Designing a minibinder for a putative xylanase/chitin deacetylase

The target is a putative xylanase/chitin deacetylase from Bacteroidota.

Target sequence: MRYFKVPAILPKIFQSFWWRLPQEKPTIFLTFDDGPIPELTPFVLETLQKYQAQATFFCVGDNIRKHPSIFKTILQENHQIGNHTYHHLNAWKVGKNEYLEDIQLCQNVMQEKKAENTLFRPPYGKLAYGLRKEIEKKLKIVLWDVLSYDFDPDLDPEVCLQNTIQHAENGSIVVFHDNIKATRNLIYTLPRFLQHFSEKGFQFAKLPSVQTKSACSSL

Starting binder sequence: FSPKEKVALYLLKRIFKLQEQIKNAKSDEEYERAEDAFDLAAFSFIFLIMTKFTSEEDDDFLRKALN

Predicted structure:
């Protein structure tokens, strides 16, 4: 069963996460998980540029290491970035320390590329007891309002498009994937999604950075 | 309600009660206990609900943990 729109109870429980960021001007926050990859990320960047759109890329640290020039292009084109762990870990399958160390590995590779990052999205949308409080010390946890399911090879591309359009609204954080699995659905859906909301006067913005006030008195 | 639904409703009620306890905590010890209990209840609820709402092969970990 697919849930394109996040159940309303979840934002009421986890109020410190970003699910939606309503704006005065109609705005969609496009996000892309699992990149950068040479097979698909350049297509996303080129397509965004055609609509003067900015987005947020939740990058896997290992992919940043493998494809540093694509990561540099994301930064040069003024998109936002976020941490998606180094190895795309599932929080339900690994221990707390291993998960937190993997987040830090991803932060380290971003810092080596001169990128300061404040955002985190857990792979699979999965967290576990004891992770939330530790992650929130340094990073803003970003979930979503609308999930496209573009990674699902059994999903008809037109169904992917129509359900994503139907549920997206002002302030929606919308999830796509620059992942090989999503190739067919993303290539079909992303340009048509952008056209649809552009024709309705929406802008496409990157997520803001979060500045955490330091508790250190030496500042 | 089914047994799973009854557990989900109990966890949800407990989550909202714990959120009030966090707001009204009078000591660091009360705050930390309520925060830890909230974290456990909230992620137990999410685990119960998300295993019904996602069809991922990466849920194999949960099956292995039960065996």

All structures and binding effects described here are computed estimates, untested by experiment.

True or false: would the F43L mutant outperform the starting binder?

Prediction: False, it is expected to underperform. F43, on the binder's second helix, lies against target residues F14, L127, A128, Y129 and R132. With leucine there, the binder cannot be placed reliably, which suggests that this design depends on the broad aromatic ring to seat itself. The starting binder remains the parent sequence, on which the next mutant is built.

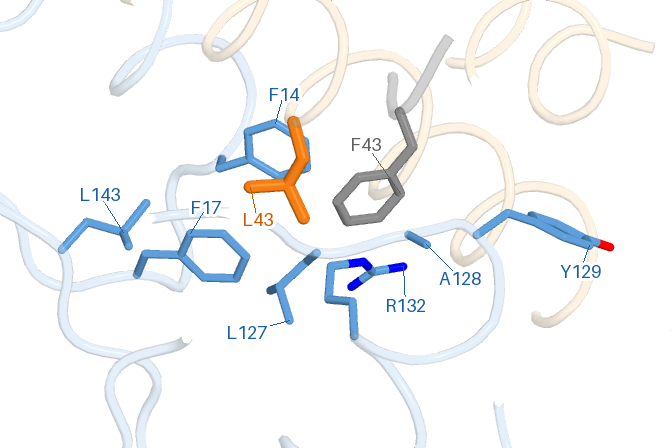
F43L laid onto the earlier pose, with the old side chain gray, the new one orange and target residues, including F14, L127 and Y129, blue. Only one of the repeated predictions is pictured each time, with dashes for its possible hydrogen bonds; the text follows the consensus of the predictions, so the two can differ.

Does the F38H mutant gain or lose affinity for the target?

Prediction: It gains modeled affinity. F38, on the second helix, rests on target I13, whereas the smaller, more polar histidine only grazes it. The binder shifts: its F16 meets target K12, its Q19 hydrogen-bonds to target Q15 and its S55 reaches target M1, while its D39 loses a hydrogen bond to the target's G130 backbone. The benefit may come from this repositioning. F38H joins the parent sequence.

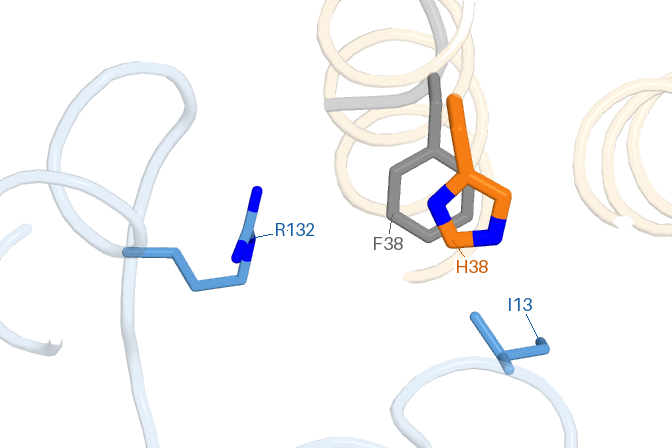
F38H beside target residues I13 and R132.

How would you characterize the binding outcome of S55D?

Prediction: Binding is expected to be impaired. S55, on the third helix, touches target M1 and Y3 and forms hydrogen bonds with both. Aspartate keeps no stable contact, and as the binder moves, its D58 leaves target Y3 and its L62 leaves target I9. A carboxylate cannot donate a hydrogen bond as serine's hydroxyl can, which may matter so near the target's backbone. The parent sequence is unchanged.

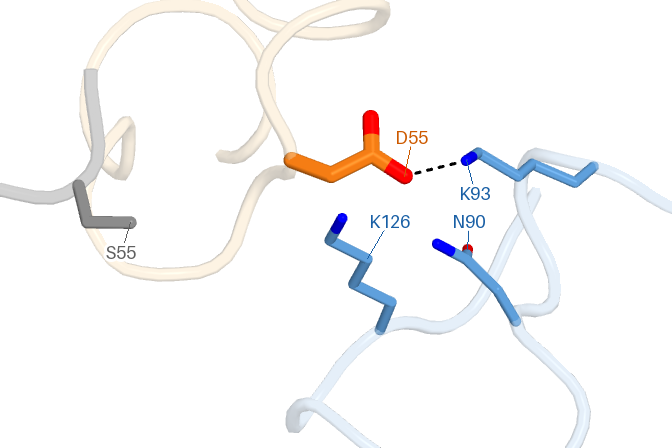
S55D with the old binder laid onto the new pose, showing target residues N90, K93 and K126.

If F43I were made, would binding to the target suffer?

Prediction: Yes, modeled binding suffers greatly. Phenylalanine spans target F14, L127, A128, Y129 and R132, but the isoleucine mutant has no dependable placement. A smaller, branched side chain probably covers too little of this patch for the rest of the present interface to compensate. The parent sequence keeps F43.

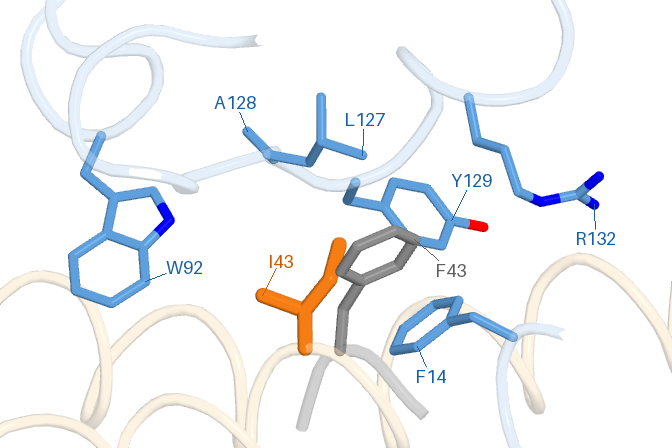
F43I with target residues including F14, W92, L127 and Y129.

Is F47K/S55D a gain-of-affinity pair of substitutions?

Prediction: Yes, computed affinity improves. On the second helix, K47 lies against target W92 as phenylalanine did. Binder D55 touches target M1 but lacks serine's hydrogen bonds. Since S55D alone does worse on the same parent sequence, the gain appears to come from F47K. Lysine can pair favorably with a tryptophan ring, though the contacts do not establish that as the cause. Both substitutions are carried forward.

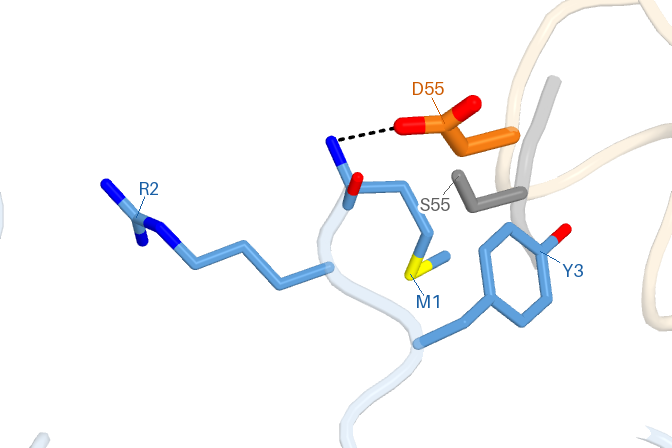
The S55D substitution of F47K/S55D, with target residues M1, R2 and Y3.

True or false: would the D58F mutant bind better than the parent sequence?

Prediction: True, it is expected to bind far better. D58, on the third helix, only brushes target Y3. Phenylalanine settles against target P7, although binder F16 loses touch with target K12. Aromatic rings pack well against proline, so replacing a charge with a nonpolar face plausibly explains the gain. D58F enters the parent sequence.

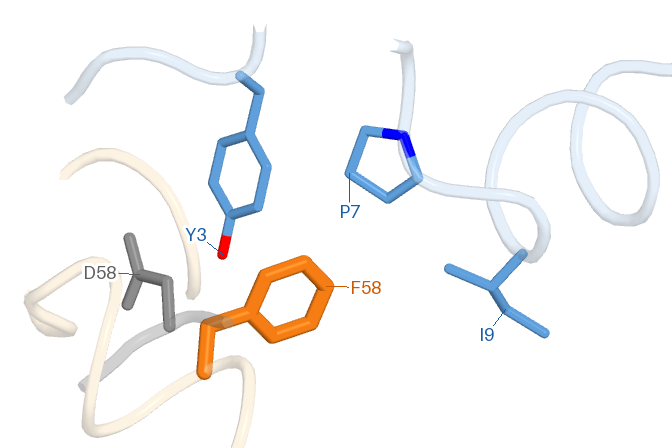
D58F with target residues Y3, P7 and I9.

Does the M50A mutant gain or lose affinity?

Prediction: Neither; modeled affinity is about the same. M50, on the second helix, contacts target W92 and K126. Alanine retains only W92, and binder K47 also loses its contact with that tryptophan. Methionine's long reach seems dispensable, but with nothing gained, M50 stays.

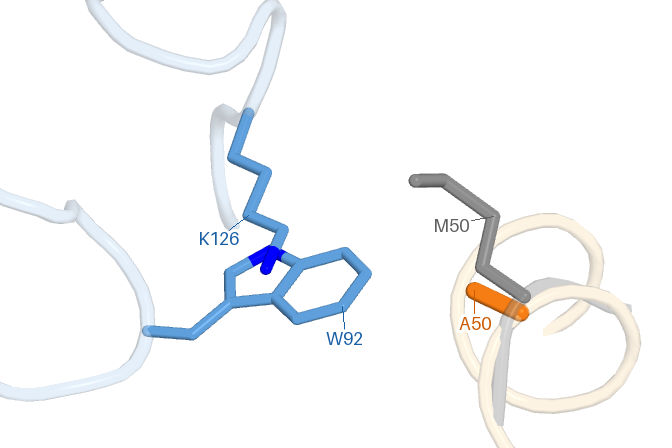
M50A beside target residues W92 and K126.

What is the binding outcome of D55S?

Prediction: Binding is expected to improve. D55 touches target M1 and Y3 and bonds to Y3 through its own backbone. The restored serine keeps the Y3 interactions and adds a hydrogen bond to the target's R2 backbone. Binder I49 now meets target M1, and binder F58 reaches target I9. A small hydroxyl again appears to suit this site better than a carboxylate. Serine returns to the parent sequence, alongside H38, K47 and F58.

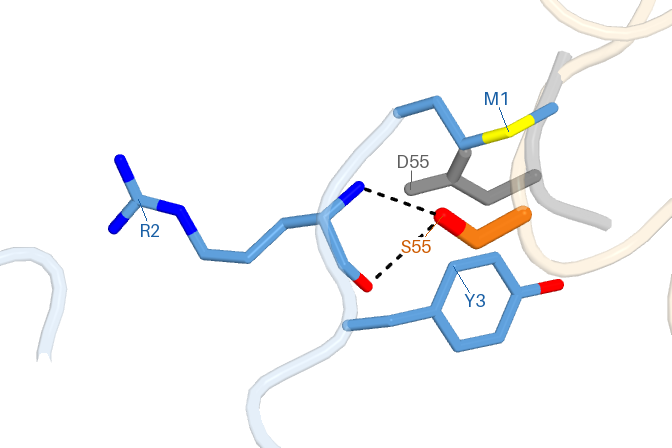
D55S with target residues M1, R2 and Y3.

If F43I were made in this parent sequence, would binding suffer?

Prediction: No, modeled binding holds roughly steady. Isoleucine keeps target F14, L127 and A128 but gives up Y129 and R132. Binder D36 trades target Y129 for a salt bridge with K133, binder E35 packs against target R132, and binder I46 leaves target L10. The same substitution was very costly earlier, so the changes since made at binder positions 47 and 58 may let the interface tolerate a smaller side chain here. F43 is retained.

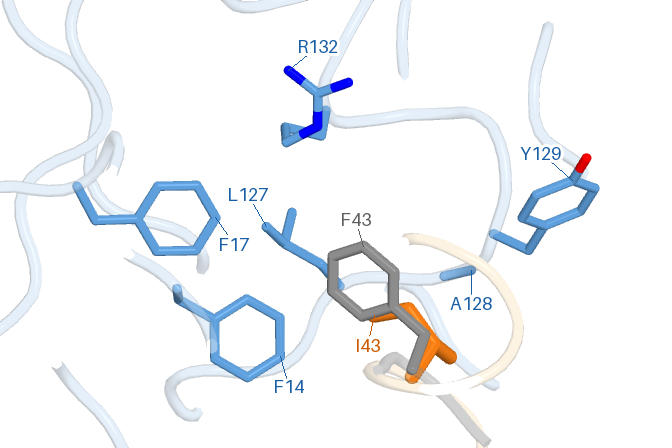
F43I among target residues F14, F17, L127, A128, Y129 and R132.

Is L12F/E32H a gain-of-affinity combination?

Prediction: No, computed affinity is essentially unchanged. Position 12, on the binder's first helix, contacts target I9 as either leucine or phenylalanine, and position 32, on the second, only skims target K133 either way. Binder F16 gains target I13 and binder Q19 bonds to target Q15, while binder F58 loses target I9. These changes may offset one another, and neither substitution is kept.

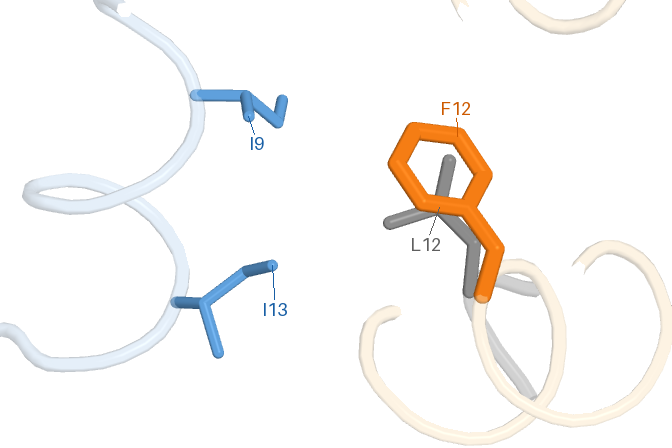
The L12F substitution of L12F/E32H, with target residues I9 and I13.

True or false: would the A42I/I49L mutant outperform the parent sequence?

Prediction: False, it is expected to bind far worse. On the second helix, A42 sits against target F14 and I49 against target M1. The mutant cannot be positioned with confidence, so its contacts are unknown. Isoleucine may crowd F14 where alanine's methyl group fits, but neither substitution is tried alone, so either could be responsible. Both are dropped.

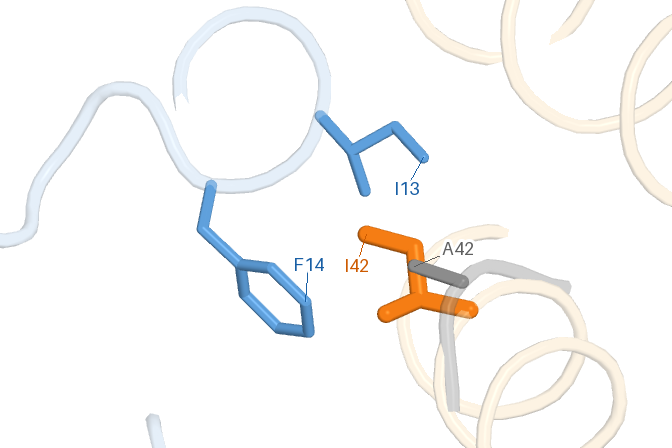
The A42I substitution of A42I/I49L, with target residues I13 and F14.

Does the E32W mutant gain or lose affinity for the target?

Prediction: Neither; modeled affinity hardly moves. Like glutamate, tryptophan makes only glancing contact with target K133. Binder position 32 seems too peripheral for either a charge or a large ring to count, and E32 stays.

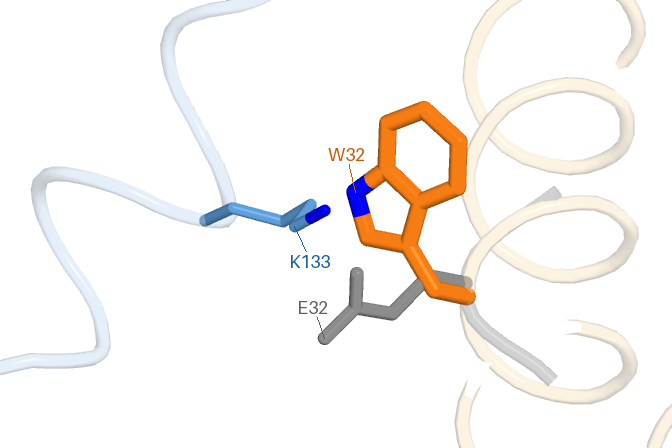
E32W near target residue K133.

How would you describe the binding outcome of L12I?

Prediction: Binding is expected to be about the same. Isoleucine rests on target I9 just as leucine does. Together with the earlier phenylalanine, this suggests that binder position 12 accepts several hydrophobic shapes. The parent sequence keeps L12.

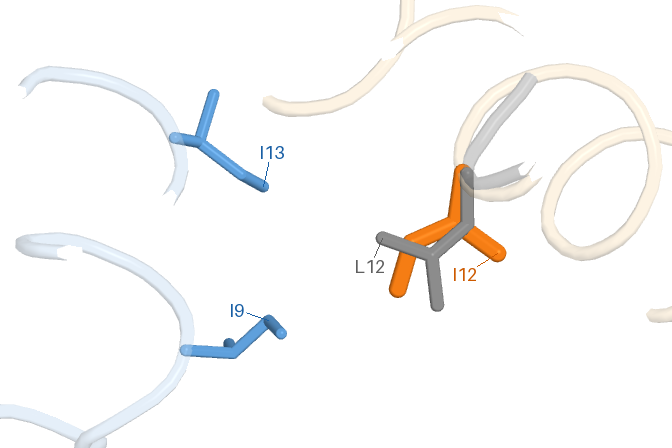
L12I beside target residues I9 and I13.

If Y31W were made, would binding suffer?

Prediction: No, computed binding holds about steady. Neither aromatic residue at this position, early in the binder's second helix, makes lasting contact with the target, which probably explains the tie. Y31 stays.

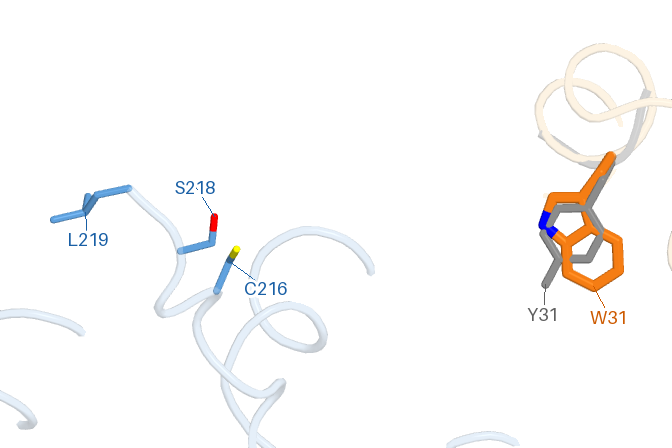
Y31W with target residues C216, S218 and L219.

Is I22P/F45I a gain-of-affinity pair?

Prediction: No, it reduces modeled affinity. F45, on the second helix, leans on target I13, and isoleucine loses that contact. Binder position 22 has no persistent target contact before or after, but proline could disturb the first helix. Binder I46 also leaves target L10, binder D36 swaps target Y129 for K133, and binder F16 gains target K12. Lost packing, helix distortion or both could explain the result, and neither substitution is kept.

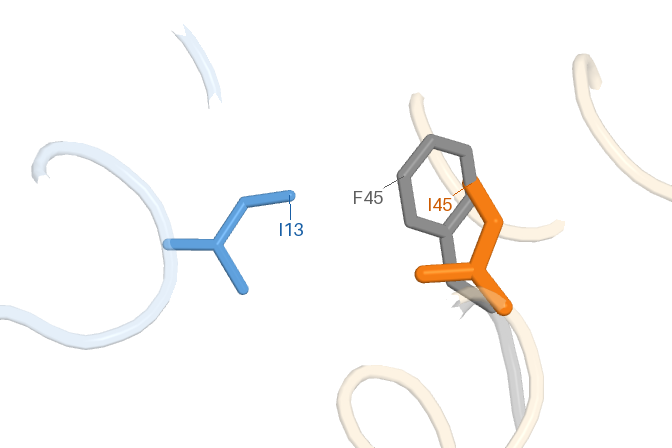
The F45I substitution of I22P/F45I, with target residue I13.

True or false: would the E35Y mutant outperform the parent sequence?

Prediction: False, the two are expected to roughly tie. E35, on the second helix, forms salt bridges with target R132 and K133. Tyrosine lies along both and hydrogen-bonds to R132. Binder H38 gains a hydrogen bond to target R132, and binder D39 gains one to the target's G130 backbone, but D39 no longer packs against R132, nor binder I46 against target L10. The new interactions seem to balance those lost, and E35 stays.

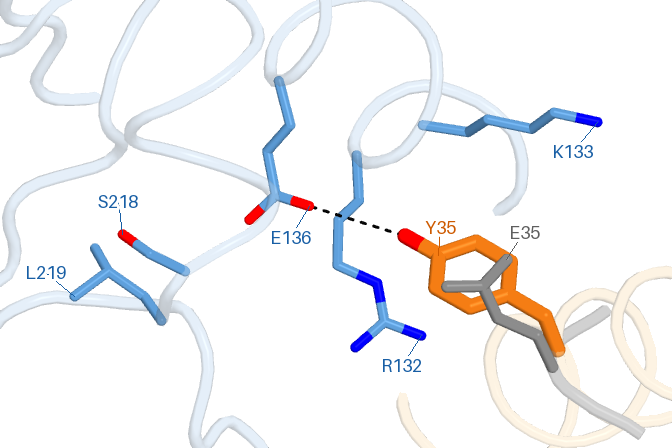
E35Y with target residues including R132, K133 and E136.

Does the S55T mutant gain or lose affinity?

Prediction: Neither; computed affinity is much the same. Threonine preserves the hydrogen bonds to the target's R2 backbone and to Y3, along with the packing against Y3, though binder F58 slips off target I9. The shared hydroxyl probably lets it stand in for serine. S55 is retained.

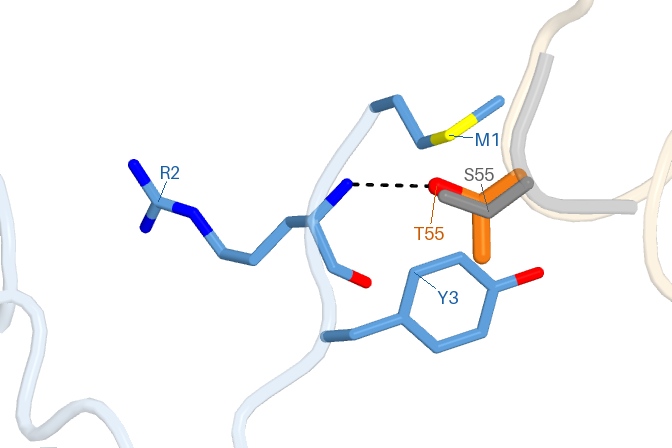
S55T with target residues M1, R2 and Y3.

The best design overall carries F38H/F47K/D58F and is predicted to bind far better than the starting binder, with a confidently modeled interface.

Final binder sequence: FSPKEKVALYLLKRIFKLQEQIKNAKSDEEYERAEDAHDLAAFSFIKLIMTKFTSEEFDDFLRKALN

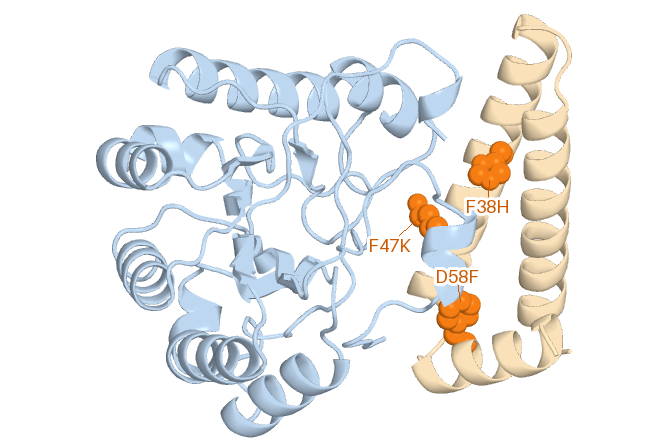
The whole final complex, with the target pale blue, the binder pale orange and the side chains that differ from the start as orange spheres.

The predictions favor a binder that covers the target's nonpolar I9, L10, I13 and F14 with hydrophobic side chains, here L12, I15, F16, A42, F45, I46 and L62. Binder F43 links that surface to the target loop around L127 and Y129, and phenylalanine is the safest choice there, since isoleucine is tolerated only in an otherwise improved design. Nearby, binder E35 and D39 offer negative charges to the target's basic R132 and K133 patch, although tyrosine serves about as well at 35.

The predicted gains come from histidine over phenylalanine at binder position 38, lysine at 47 against target W92 and, above all, phenylalanine at 58 against target Y3, P7 and I9. Binder position 55 favors serine or threonine beside the target's N-terminal backbone, while positions 12, 31, 32 and 50 tolerate the substitutions tried. The predictions argue against aspartate at 55 or 58, against shrinking F43 without support elsewhere, and against the pairs A42I/I49L and I22P/F45I.